The surface this antibody Fv covers runs across a strand region, a neighbouring helix with acidic side chains, and a loop near the chain's end. It belongs to a Nudix hydrolase domain-containing protein from Bacteroidota. Every structure and binding outcome here is a computational prediction, and none comes from an assay.

Target: MKKIIKAGGGLVRNGEGELLLIFRRGKWDLPKGKLDEGETIEACALREVEEETGVKHLALGELISVTWHEYFDKWVGEDVIKETHWFKMDVAGVPALVPQTEEDITAIEWTKKSDLPKRMEQSYITIIDVLEESGWLPMDNLG

Starting binder: VH: QVQLVQSGAEVKKPGSSVKVSCKASGGISDWTPSHWVRQAPGQGLEWIGRIKPANGKTNYNQKFKGRATITADKSTSTAYMELSSLRSEDTAVYYCARSGPLALRQLGYWGQGTLVTVSS VL: QIQLTQSPSSLSASVGDRVTITCSASSSVLAMYWYQQKPGKAPKAWIYYTSNLASGVPSRFSGSGSGTDYTLTISSLQPEDFATYYCQQYRYLTYTFGGGTKVEIK

Structure prediction before any mutation:
């Protein structure tokens, strides 16, 4: 049985109704990261969004979804399953973005809902799932 | 090991309703979707709908909207599917299925099936 | 709603043959999922995310494809591979199945 590592992430909406996306290793992704010892998953999600993007003063909303993804973890030294808890988050205005380059984040943007289908052409299936379940991706978005 | 155990076979008259249960065991997250799929005799698989037990959100095949109701009871790890206004065409084996953690779009675990026969 | 068309609907082949089953979607999908079903039994998950084998699936099975066209291939057919194979997709919160391909061993 592979080891499970818990993580927290956010679907962050700004005052203009735009979604926070990061670009990492050639793919568009949502901000997320591993749960620290002694931390609640809610605190983890808020902390990781701030650390990866510089966005502060996040208002935490409901837990939207939990996803699982298998990868090789260099710190554990084996293949693991990342269990990511995805929270709705809101922030006022359009905060400045500061990418955390130590995490291989090469771009961050506030993405208009209408641009999400294009961004998801270079993303992961699990991220597309989360965006569909949250209502960020339109139900009939082939057009 | 995840196991899904369904309620027993049923014989129903046209116009009535049936409610099939599916108990999950072996430790599966309530955030993985619980599905219902049917298979008429000699026919293929037809997805009815799903529920995410953790938050109660459902999605249905449009063909069954208005007739199918999917519910879940987290305390007993049991999902239910109720189909109303039964017709002879609803005679089928009804399967419950759960998505696995590595592929939420996959029906990773299946129950043994429940035969529902609709006849006058 | 996206329709899946499997081809052929049935086939007969000898042990050791290479078998290819196709699944065509009416519009582009993100990935394809495959199930094996033997008579009188529930389906089993077989291939996920187009090309990944489910646990316990023999390496003679493979999956490939993108967009609208997907395949399941058995490189050297074995007697235990007698079954019906279904493709499945998920998009727009809706799951759909192909009509199935019955594989018979000569």
């Amino acid at each position: 049985m592979k080891k499970i590592i818990k993580a927290g992430g956010g679907l962050v909406r700004n005052g203009e109704g735009e979604l926070l996306l990061i670009f990492r290793r050639g793919k568009w992704d949502l901000p997320k990261g591993k749960l620290d010892e002694g931390e609640t998953i809610e605190a983890c999600a808020l902390r990781e969004v701030e650390e990866e993007t510089g966005v502060k003063h996040l208002a935490l909303g409901e837990l939207i979804s939990v996803t699982w993804h298998e990868y090789f973890d260099k710190w554990v030294g084996e293949d693991v399953i990342k269990e990511t808890h995805w929270f709705k988050m809101d922030v006022a205005g359009v905060p400045a973005l500061v990418p955390q380059t130590e995490e291989d984040i090469t771009a961050i943007e506030w993405t208009k809902k209408s641009d999400l289908p294009k961004r998801m052409e270079q993303s992961y299936i699990t991220i597309i799932d989360v965006l569909e379940e949250s209502g960020w991706l339109p139900m009939d978005n082939l057009g | 090991q995840v196991q899904l155990v369904q309620s027993g076979a049923e014989v129903k008259k046209p116009g009535s309703s049936v409610k099939v249960s599916c108990k999950a065991s072996g430790g599966i997250s309530d955030w993985t979707p619980s599905h219902w799929v049917r298979q008429a005799p000699g026919q293929g698989l037809e997805w009815i709908g799903r529920i995410k037990p953790a938050n109660g959100k459902t999605n249905y095949n449009q063909k069954f909207k208005g007739r199918a109701t999917i519910t879940a009871d987290k305390s007993t790890s049991t999902a239910y599917m109720e189909l109303s206004s039964l017709r002879s065409e609803d005679t089928a084996v009804y399967y419950c299925a759960r998505s696995g953690p590595l592929a939420l779009r996959q029906l990773g675990y299946w129950g043994q099936g429940t035969l529902v026969t609709v006849s006058s | 709603q996206i329709q899946l068309t499997q081809s052929p609907s049935s086939l007969s082949a000898s042990v050791g043959d290479r078998v290819t089953i196709t699944c065509s979607a009416s519009s582009s999908v993100l990935a394809m999922y495959w199930y094996q079903q033997k008579p009188g039994k529930a389906p089993k998950a077989w291939i996920y995310y187009t090309s990944n084998l489910a646990s316990g699936v023999p390496s003679r099975f493979s999956g490939s494809g993108s967009g609208t066209d997907y395949t399941l291939t058995i490189s050297s057919l074995q007697p235990e591979d007698f079954a019906t194979y279904y493709c499945q997709q998920y998009r727009y919160l809706t799951y759909t199945f192909g009509g199935g391909t019955k594989v018979e061993i000569k």

H: and L: mark the binder's heavy and light chains, each numbered sequentially, and target residues take no prefix. At the start, heavy-chain loops cover Leu63 through Trp68 and offer positive charges to Asp129 and Glu133, while the light chain meets the helix and the loop at Met139.

Q: Does L:Tyr92→Asn sacrifice predicted binding strength?

A: No, predicted strength improves greatly, and this variant becomes the running best. In CDR-L3, the tyrosine lies against Met139 and Asp140, whereas the asparagine hydrogen-bonds to Asp140. That bond may help, though the target loop may simply accommodate a smaller side chain more easily than an aromatic ring.

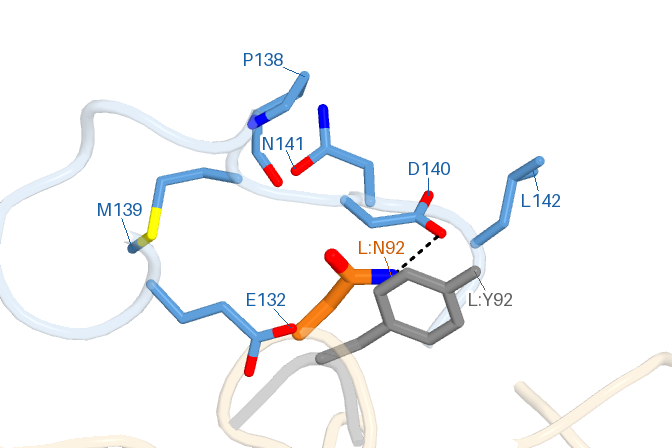
L:Tyr92→Asn is shown with the old side chain gray, the new one orange, and target residues, including Met139 and Asp140, blue. Only one of the repeated predictions is pictured each time, with dashes for its possible hydrogen bonds; some don't hold up in repeat predictions, and the text doesn't count them.

Q: Would you call H:Leu104→Asp a gain or a loss for modelled binding?

A: Seemingly a loss in the model, so the leucine stays. This CDR-H3 residue rests on Trp68, while aspartate brings a negative charge close to Asp129. Repulsion and lost nonpolar contact probably outweigh the new contacts of H:Trp31 with Trp68 and H:Lys52 with Ser65.

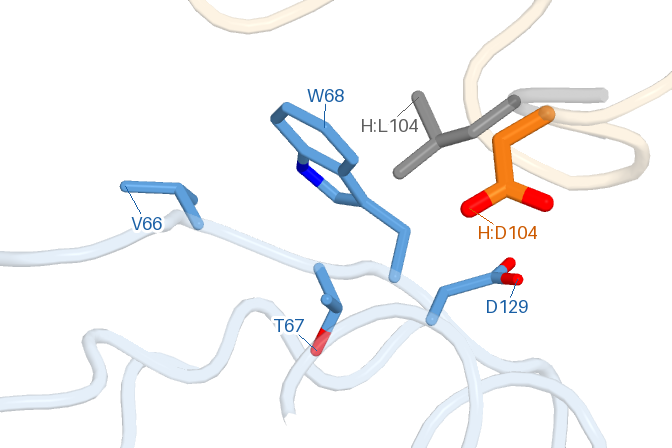
H:Leu104→Asp is shown with Thr67, Trp68 and Asp129.

Q: Does H:Pro101→Met reduce computed binding to the target?

A: No, computed binding increases, and the swap joins the running best. Both residues touch Trp68 from CDR-H3, and L:Leu93 loses its contact with Glu132, so the contacts alone do not explain the gain. A longer, flexible side chain may fit the indole ring better.

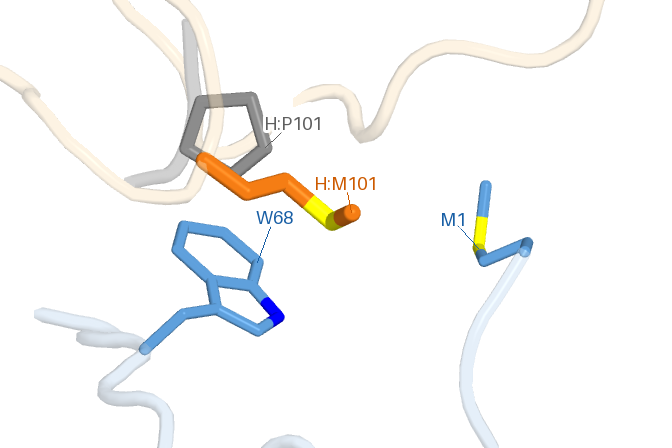
H:Pro101→Met is shown with Met1 and Trp68.

Q: Is H:Leu102→Ser expected to sacrifice binding strength?

A: Yes, predicted strength falls, and the swap is dropped. From CDR-H3, leucine reaches Trp68, His69 and Ile81, but serine makes no lasting contact. It is probably too short and polar to cover this patch of the strands.

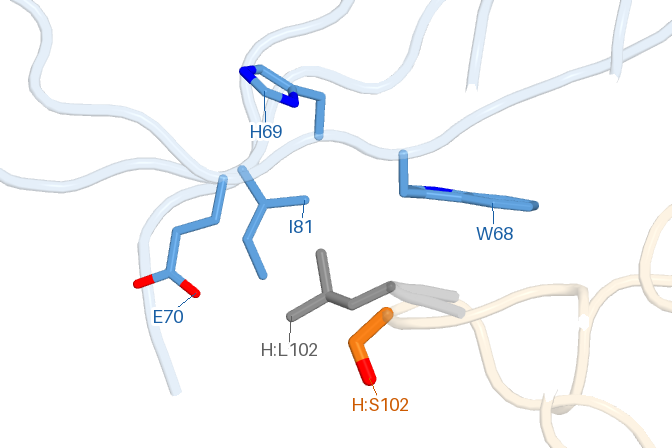
H:Leu102→Ser is shown with Trp68, His69 and Ile81.

Q: In your view, is L:Leu30→Tyr a predicted gain or loss?

A: Seemingly neither; the prediction is a wash, and the running best stands. Either side chain leans from CDR-L1 onto Ile128, so the added ring and hydroxyl appear to find nothing more to do.

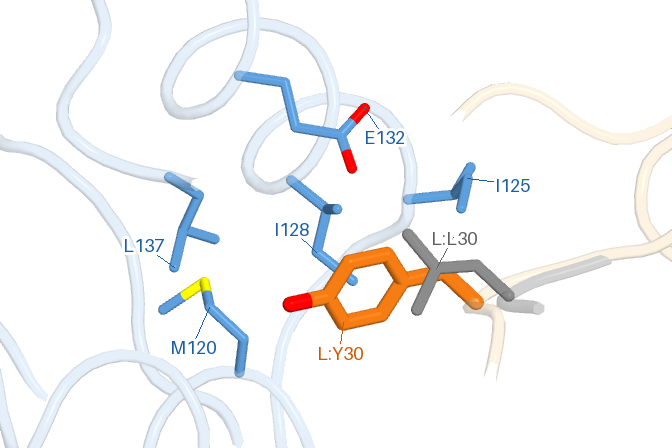
L:Leu30→Tyr is shown with Ile125, Ile128 and Glu132.

Q: Does H:Leu102→Tyr reduce modelled binding?

A: Yes, modelled binding drops sharply, so leucine remains. Tyrosine still meets Ile81, and it both touches and hydrogen-bonds to Glu70, but it gives up Trp68 and His69. Serine also loses those two partners, which suggests that a nonpolar fit against them matters more than extra bulk or a hydrogen bond.

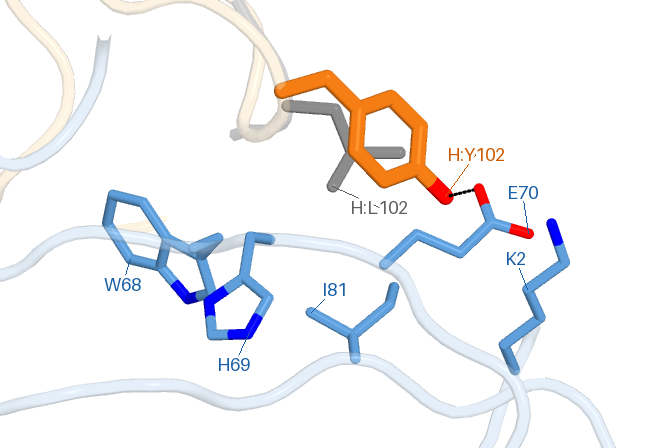
H:Leu102→Tyr is shown with Trp68, His69, Glu70 and Ile81.

Q: Does H:Lys52→Leu sacrifice computed binding strength?

A: No, computed strength improves, making this the running best. In CDR-H2, a salt bridge to Glu133 gives way to simple packing against that residue, and L:Arg91 gains contact with Met139. The lysine's charge may be dispensable because H:Arg50 pairs with Glu133 from the start, so a neutral neighbour could ease the crowding of positive charges.

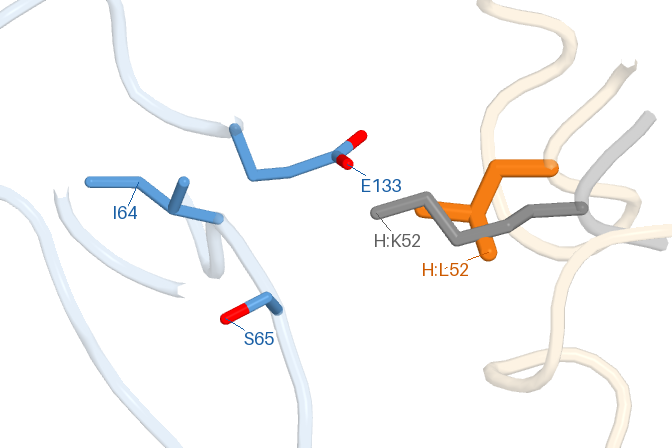
H:Lys52→Leu is shown with Ile64, Ser65 and Glu133.

Q: Would you expect a gain or a loss from H:Arg105→Leu/L:Tyr90→Trp/L:Leu93→Thr?

A: A large predicted loss, and none of the swaps is kept. In CDR-H3, leucine touches Glu132 but cannot replace arginine's salt bridges to Asp129 and Glu132. In CDR-L3, tryptophan meets Pro138 where tyrosine only grazes the helix, and threonine loses leucine's contacts with Glu132 and Glu133. The binder also shifts, shedding contacts with Trp68 and Ile81. The missing salt bridges are a plausible cause, but no swap is tested alone.

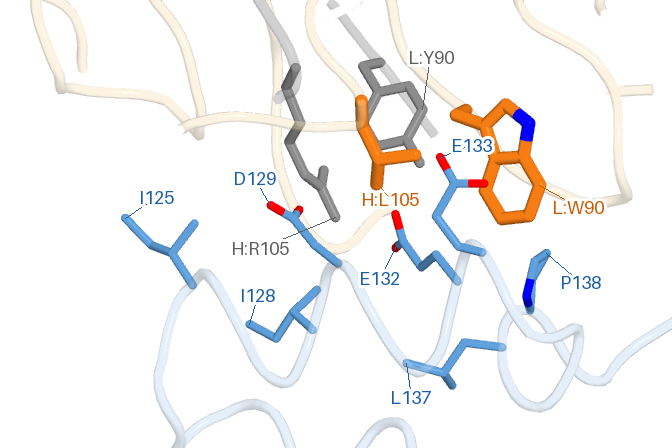
H:Arg105→Leu/L:Tyr90→Trp is shown with Asp129, Glu132 and Pro138.

Q: Does H:Leu104→Ile/L:Tyr90→Pro/L:Arg91→Tyr reduce predicted binding?

A: No, predicted binding holds about level, and the running best is unchanged. Isoleucine trades Trp68 for Asp129, and proline, like the tyrosine before it, only brushes the helix. L:Tyr91 stays against Met139 without arginine's hydrogen bond to its backbone. Neighbouring CDR-L3 residues gain hydrogen bonds to Asp140 and Glu132, so gains and losses may cancel.

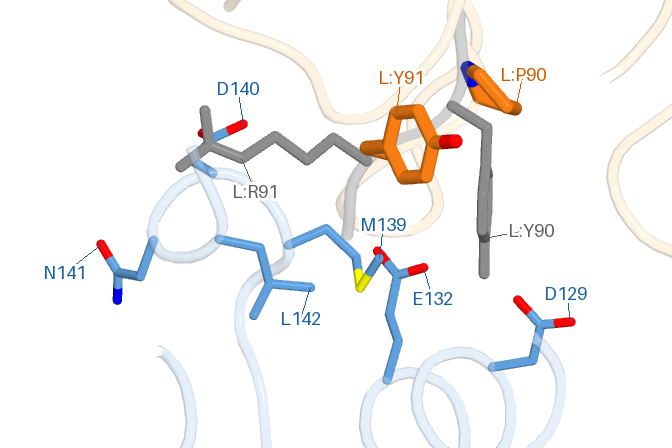
L:Arg91→Tyr/L:Tyr90→Pro is shown with Glu132, Met139 and Asp140.

Q: Does H:Trp31→Arg sacrifice modelled binding strength?

A: Yes, a great deal of modelled strength is sacrificed, so tryptophan stays. Its ring spreads from CDR-H1 over Leu63, Ile64, Ser65, Val66 and Trp68. Arginine keeps Leu63 and Val66, adding a salt bridge to Glu42 and a hydrogen bond to His85, but the binder moves and both H:Ser29 and H:Leu102 leave Trp68. New polar links apparently cannot replace a broad, flat surface here.

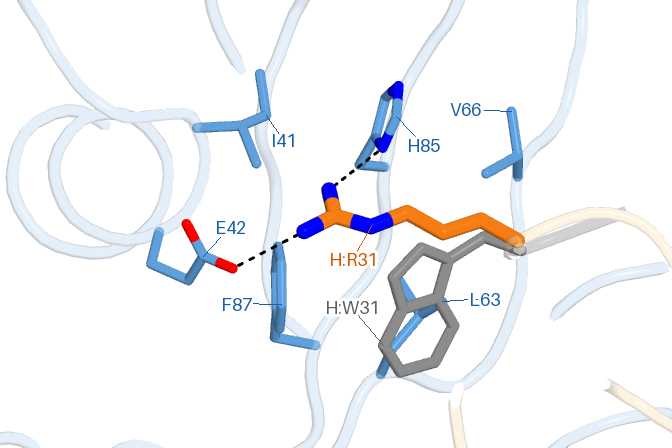
H:Trp31→Arg is shown with Glu42, Leu63, Val66 and His85, the old binder superimposed on the new pose.

Q: Is H:Ser29→Leu a gain or a loss for computed binding, would you say?

A: A large computed loss, and the swap is set aside. The CDR-H1 serine sits against Trp68, whereas leucine finds no stable partner. H:Leu102 also loses His69, and H:Leu104 loses Trp68. Perhaps the larger side chain does not fit and disturbs the seating of the nearby loop.

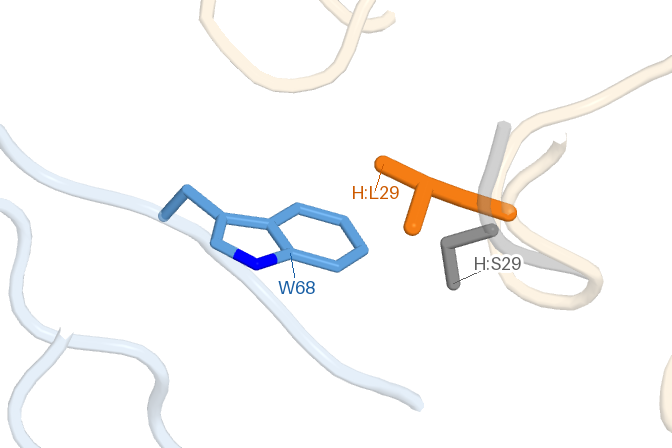
H:Ser29→Leu is shown with Trp68.

Q: Is L:Ala54→Glu expected to reduce binding to the target?

A: No, expected binding holds, and the running best keeps its alanine. Neither residue at this CDR-L2 position stays in touch with the target, so the added charge presumably has little to attract or repel.

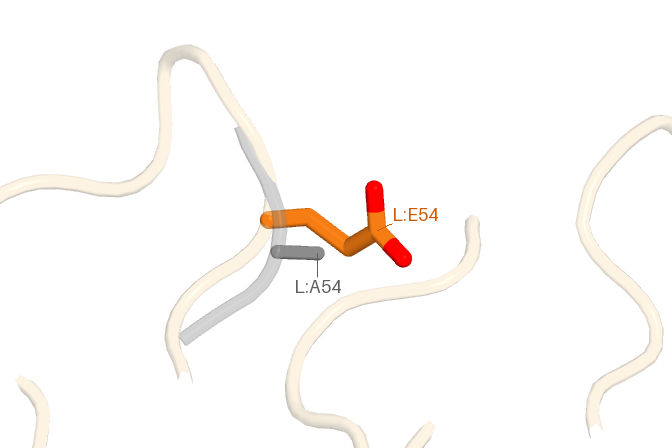
L:Ala54→Glu is shown with no target residue near enough to draw.

Q: Does H:Trp31→Asp/H:Lys57→Asn/H:Met101→Val sacrifice predicted binding strength?

A: Yes, predicted strength falls steeply, and the variant is discarded. Aspartate keeps only Trp68 of the tryptophan's partners and sits near the like charge of Glu83. In CDR-H2, asparagine loses lysine's hydrogen bond to the Glu133 backbone, while in CDR-H3 valine still meets Trp68. H:Asn55 gains bonds to the target's backbone, but H:Ser29 and H:Leu102 come off Trp68. Losing the tryptophan is a likely contributor, given the arginine variant, though these swaps cannot be separated.

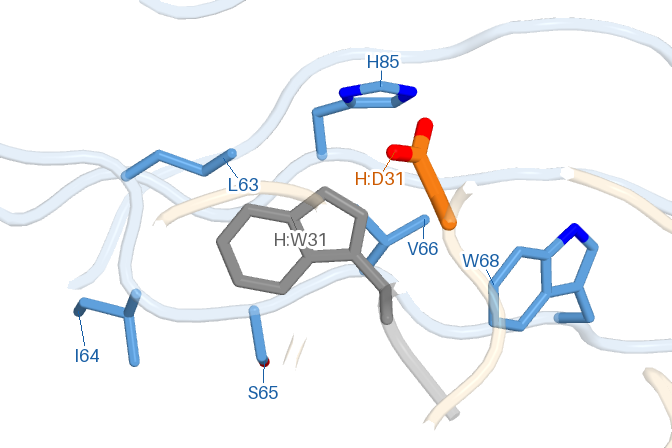
H:Trp31→Asp is shown with Leu63, Ile64, Ser65, Val66 and Trp68.

Q: Would you judge H:Ser29→Thr/L:Ser28→His/L:Leu93→Asp a modelled gain or loss?

A: Seemingly a heavy loss in the model, leaving the running best as it is. Threonine keeps serine's contact with Trp68, and position L:28 in CDR-L1 engages the target in neither form. Aspartate abandons leucine's place against Glu132 and Glu133, and H:Leu102 loses His69 and Ile81, although H:Arg105 and L:Tyr90 gain helix contacts. An acid facing an acidic helix could be responsible, as could extra bulk beside Trp68.

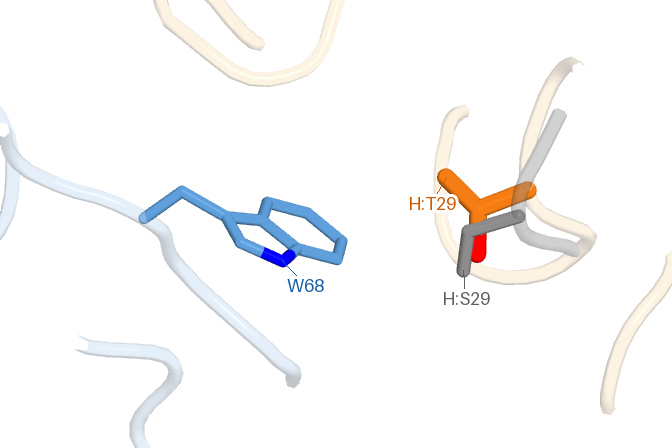
H:Ser29→Thr is shown with Trp68.

Q: Does H:Leu52→Asn/H:Lys57→Asn/H:Gly100→Asp reduce computed binding?

A: No, computed binding rises, and all three swaps enter the running best. Where leucine only rests against Glu133, H:Asn52 hydrogen-bonds to it and to the Ile64 backbone. H:Asn57 gives up the bond to the Glu133 backbone, and position H:100 in CDR-H3 has no settled contact before or after. H:Trp31 exchanges Ile64 and Ser65 for His85, H:Ala54 gains Leu63, and H:Leu104 gains Thr67. A neutral amide linking strand and helix is an attractive explanation, but the credit belongs to the set.

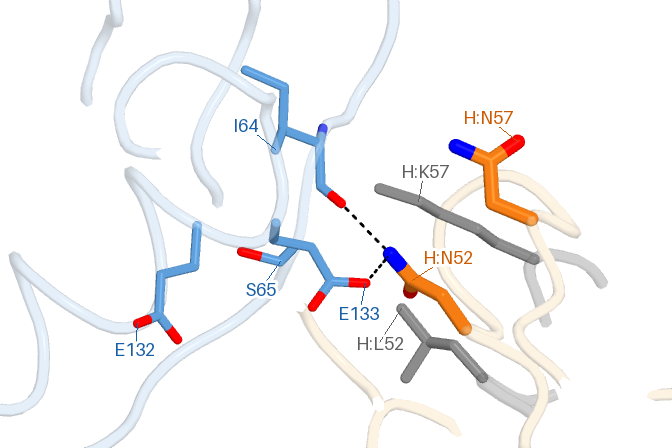
H:Leu52→Asn/H:Lys57→Asn is shown with Ile64, Ser65 and Glu133.

Q: Does L:Asn92→Leu sacrifice modelled binding strength?

A: No, modelled strength is about preserved, and the running best retains asparagine. By now that residue simply touches Met139, without its earlier bond to Asp140, and leucine touches both Pro138 and Met139. Their near tie suggests that the earlier gain owes more to removing tyrosine than to a particular hydrogen bond.

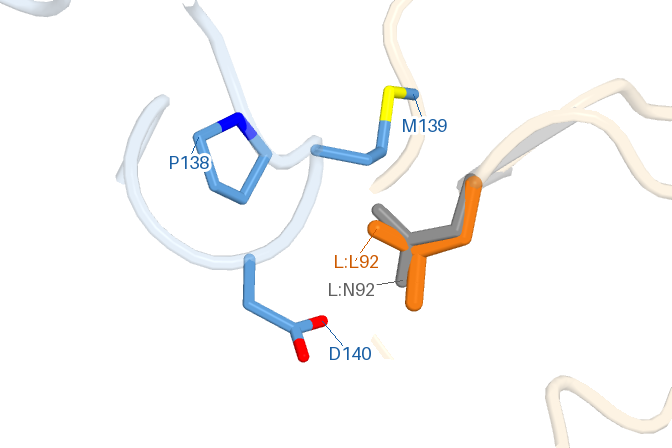
L:Asn92→Leu is shown with Pro138, Met139 and Asp140.

Q: Is H:Thr32→Trp a gain or a loss for predicted binding, in your view?

A: A large predicted loss, so threonine stays. Both side chains meet Trp68 from CDR-H1, and the contacts offer no explanation. One possibility is that the much larger ring strains a snug part of the interface.

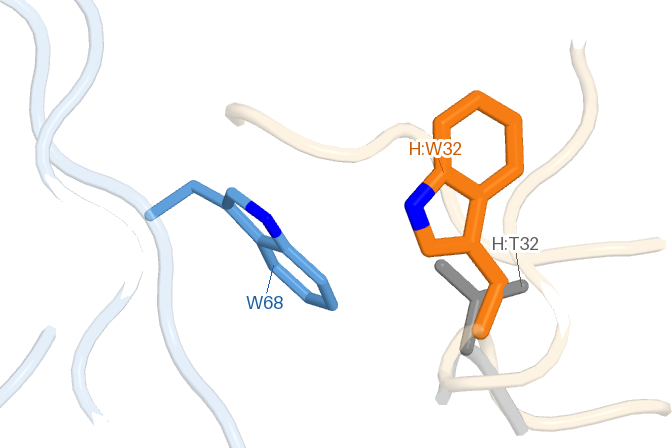
H:Thr32→Trp is shown with Trp68.

The overall best carries H:Lys52→Asn/H:Lys57→Asn/H:Gly100→Asp/H:Pro101→Met/L:Tyr92→Asn. It is predicted to bind far better than the start, and its interface is modelled with confidence.

Final binder: VH: QVQLVQSGAEVKKPGSSVKVSCKASGGISDWTPSHWVRQAPGQGLEWIGRINPANGNTNYNQKFKGRATITADKSTSTAYMELSSLRSEDTAVYYCARSDMLALRQLGYWGQGTLVTVSS VL: QIQLTQSPSSLSASVGDRVTITCSASSSVLAMYWYQQKPGKAPKAWIYYTSNLASGVPSRFSGSGSGTDYTLTISSLQPEDFATYYCQQYRNLTYTFGGGTKVEIK

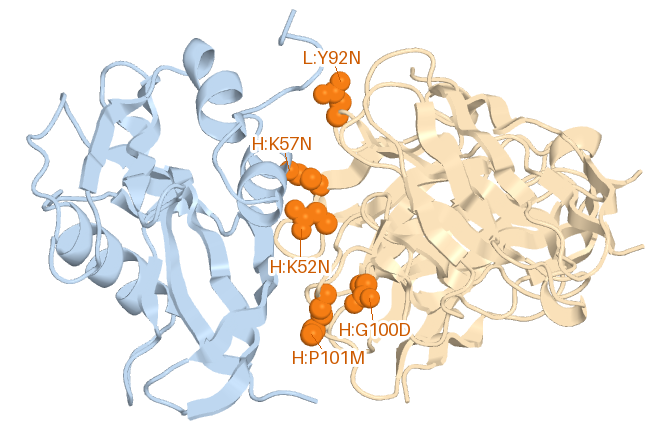
The whole final complex is shown with the target pale blue, the binder pale orange, and side chains that differ from the start as orange spheres.

What, then, does this target want from a binder? On the strands, the predictions favor a close, mostly nonpolar fit around Trp68. That means a broad aromatic ring at H:31, small side chains at H:29 and H:32, methionine over proline at H:101, leucine at H:102, and an aliphatic residue at H:104.

Along the acidic helix, they favor keeping H:Arg105 against Asp129 and Glu132 and a leucine at L:93, although both are changed only alongside other swaps. H:Arg50 pairs with Glu133 but is never varied. Beside it, H:52 does better uncharged, with asparagine in the best combination. At the Met139 loop, L:92 takes asparagine or leucine in preference to tyrosine.

The predictions argue against placing acids close to the target's own, adding bulk at the small CDR-H1 positions, and trading nonpolar contact around Trp68 for a new hydrogen bond or salt bridge.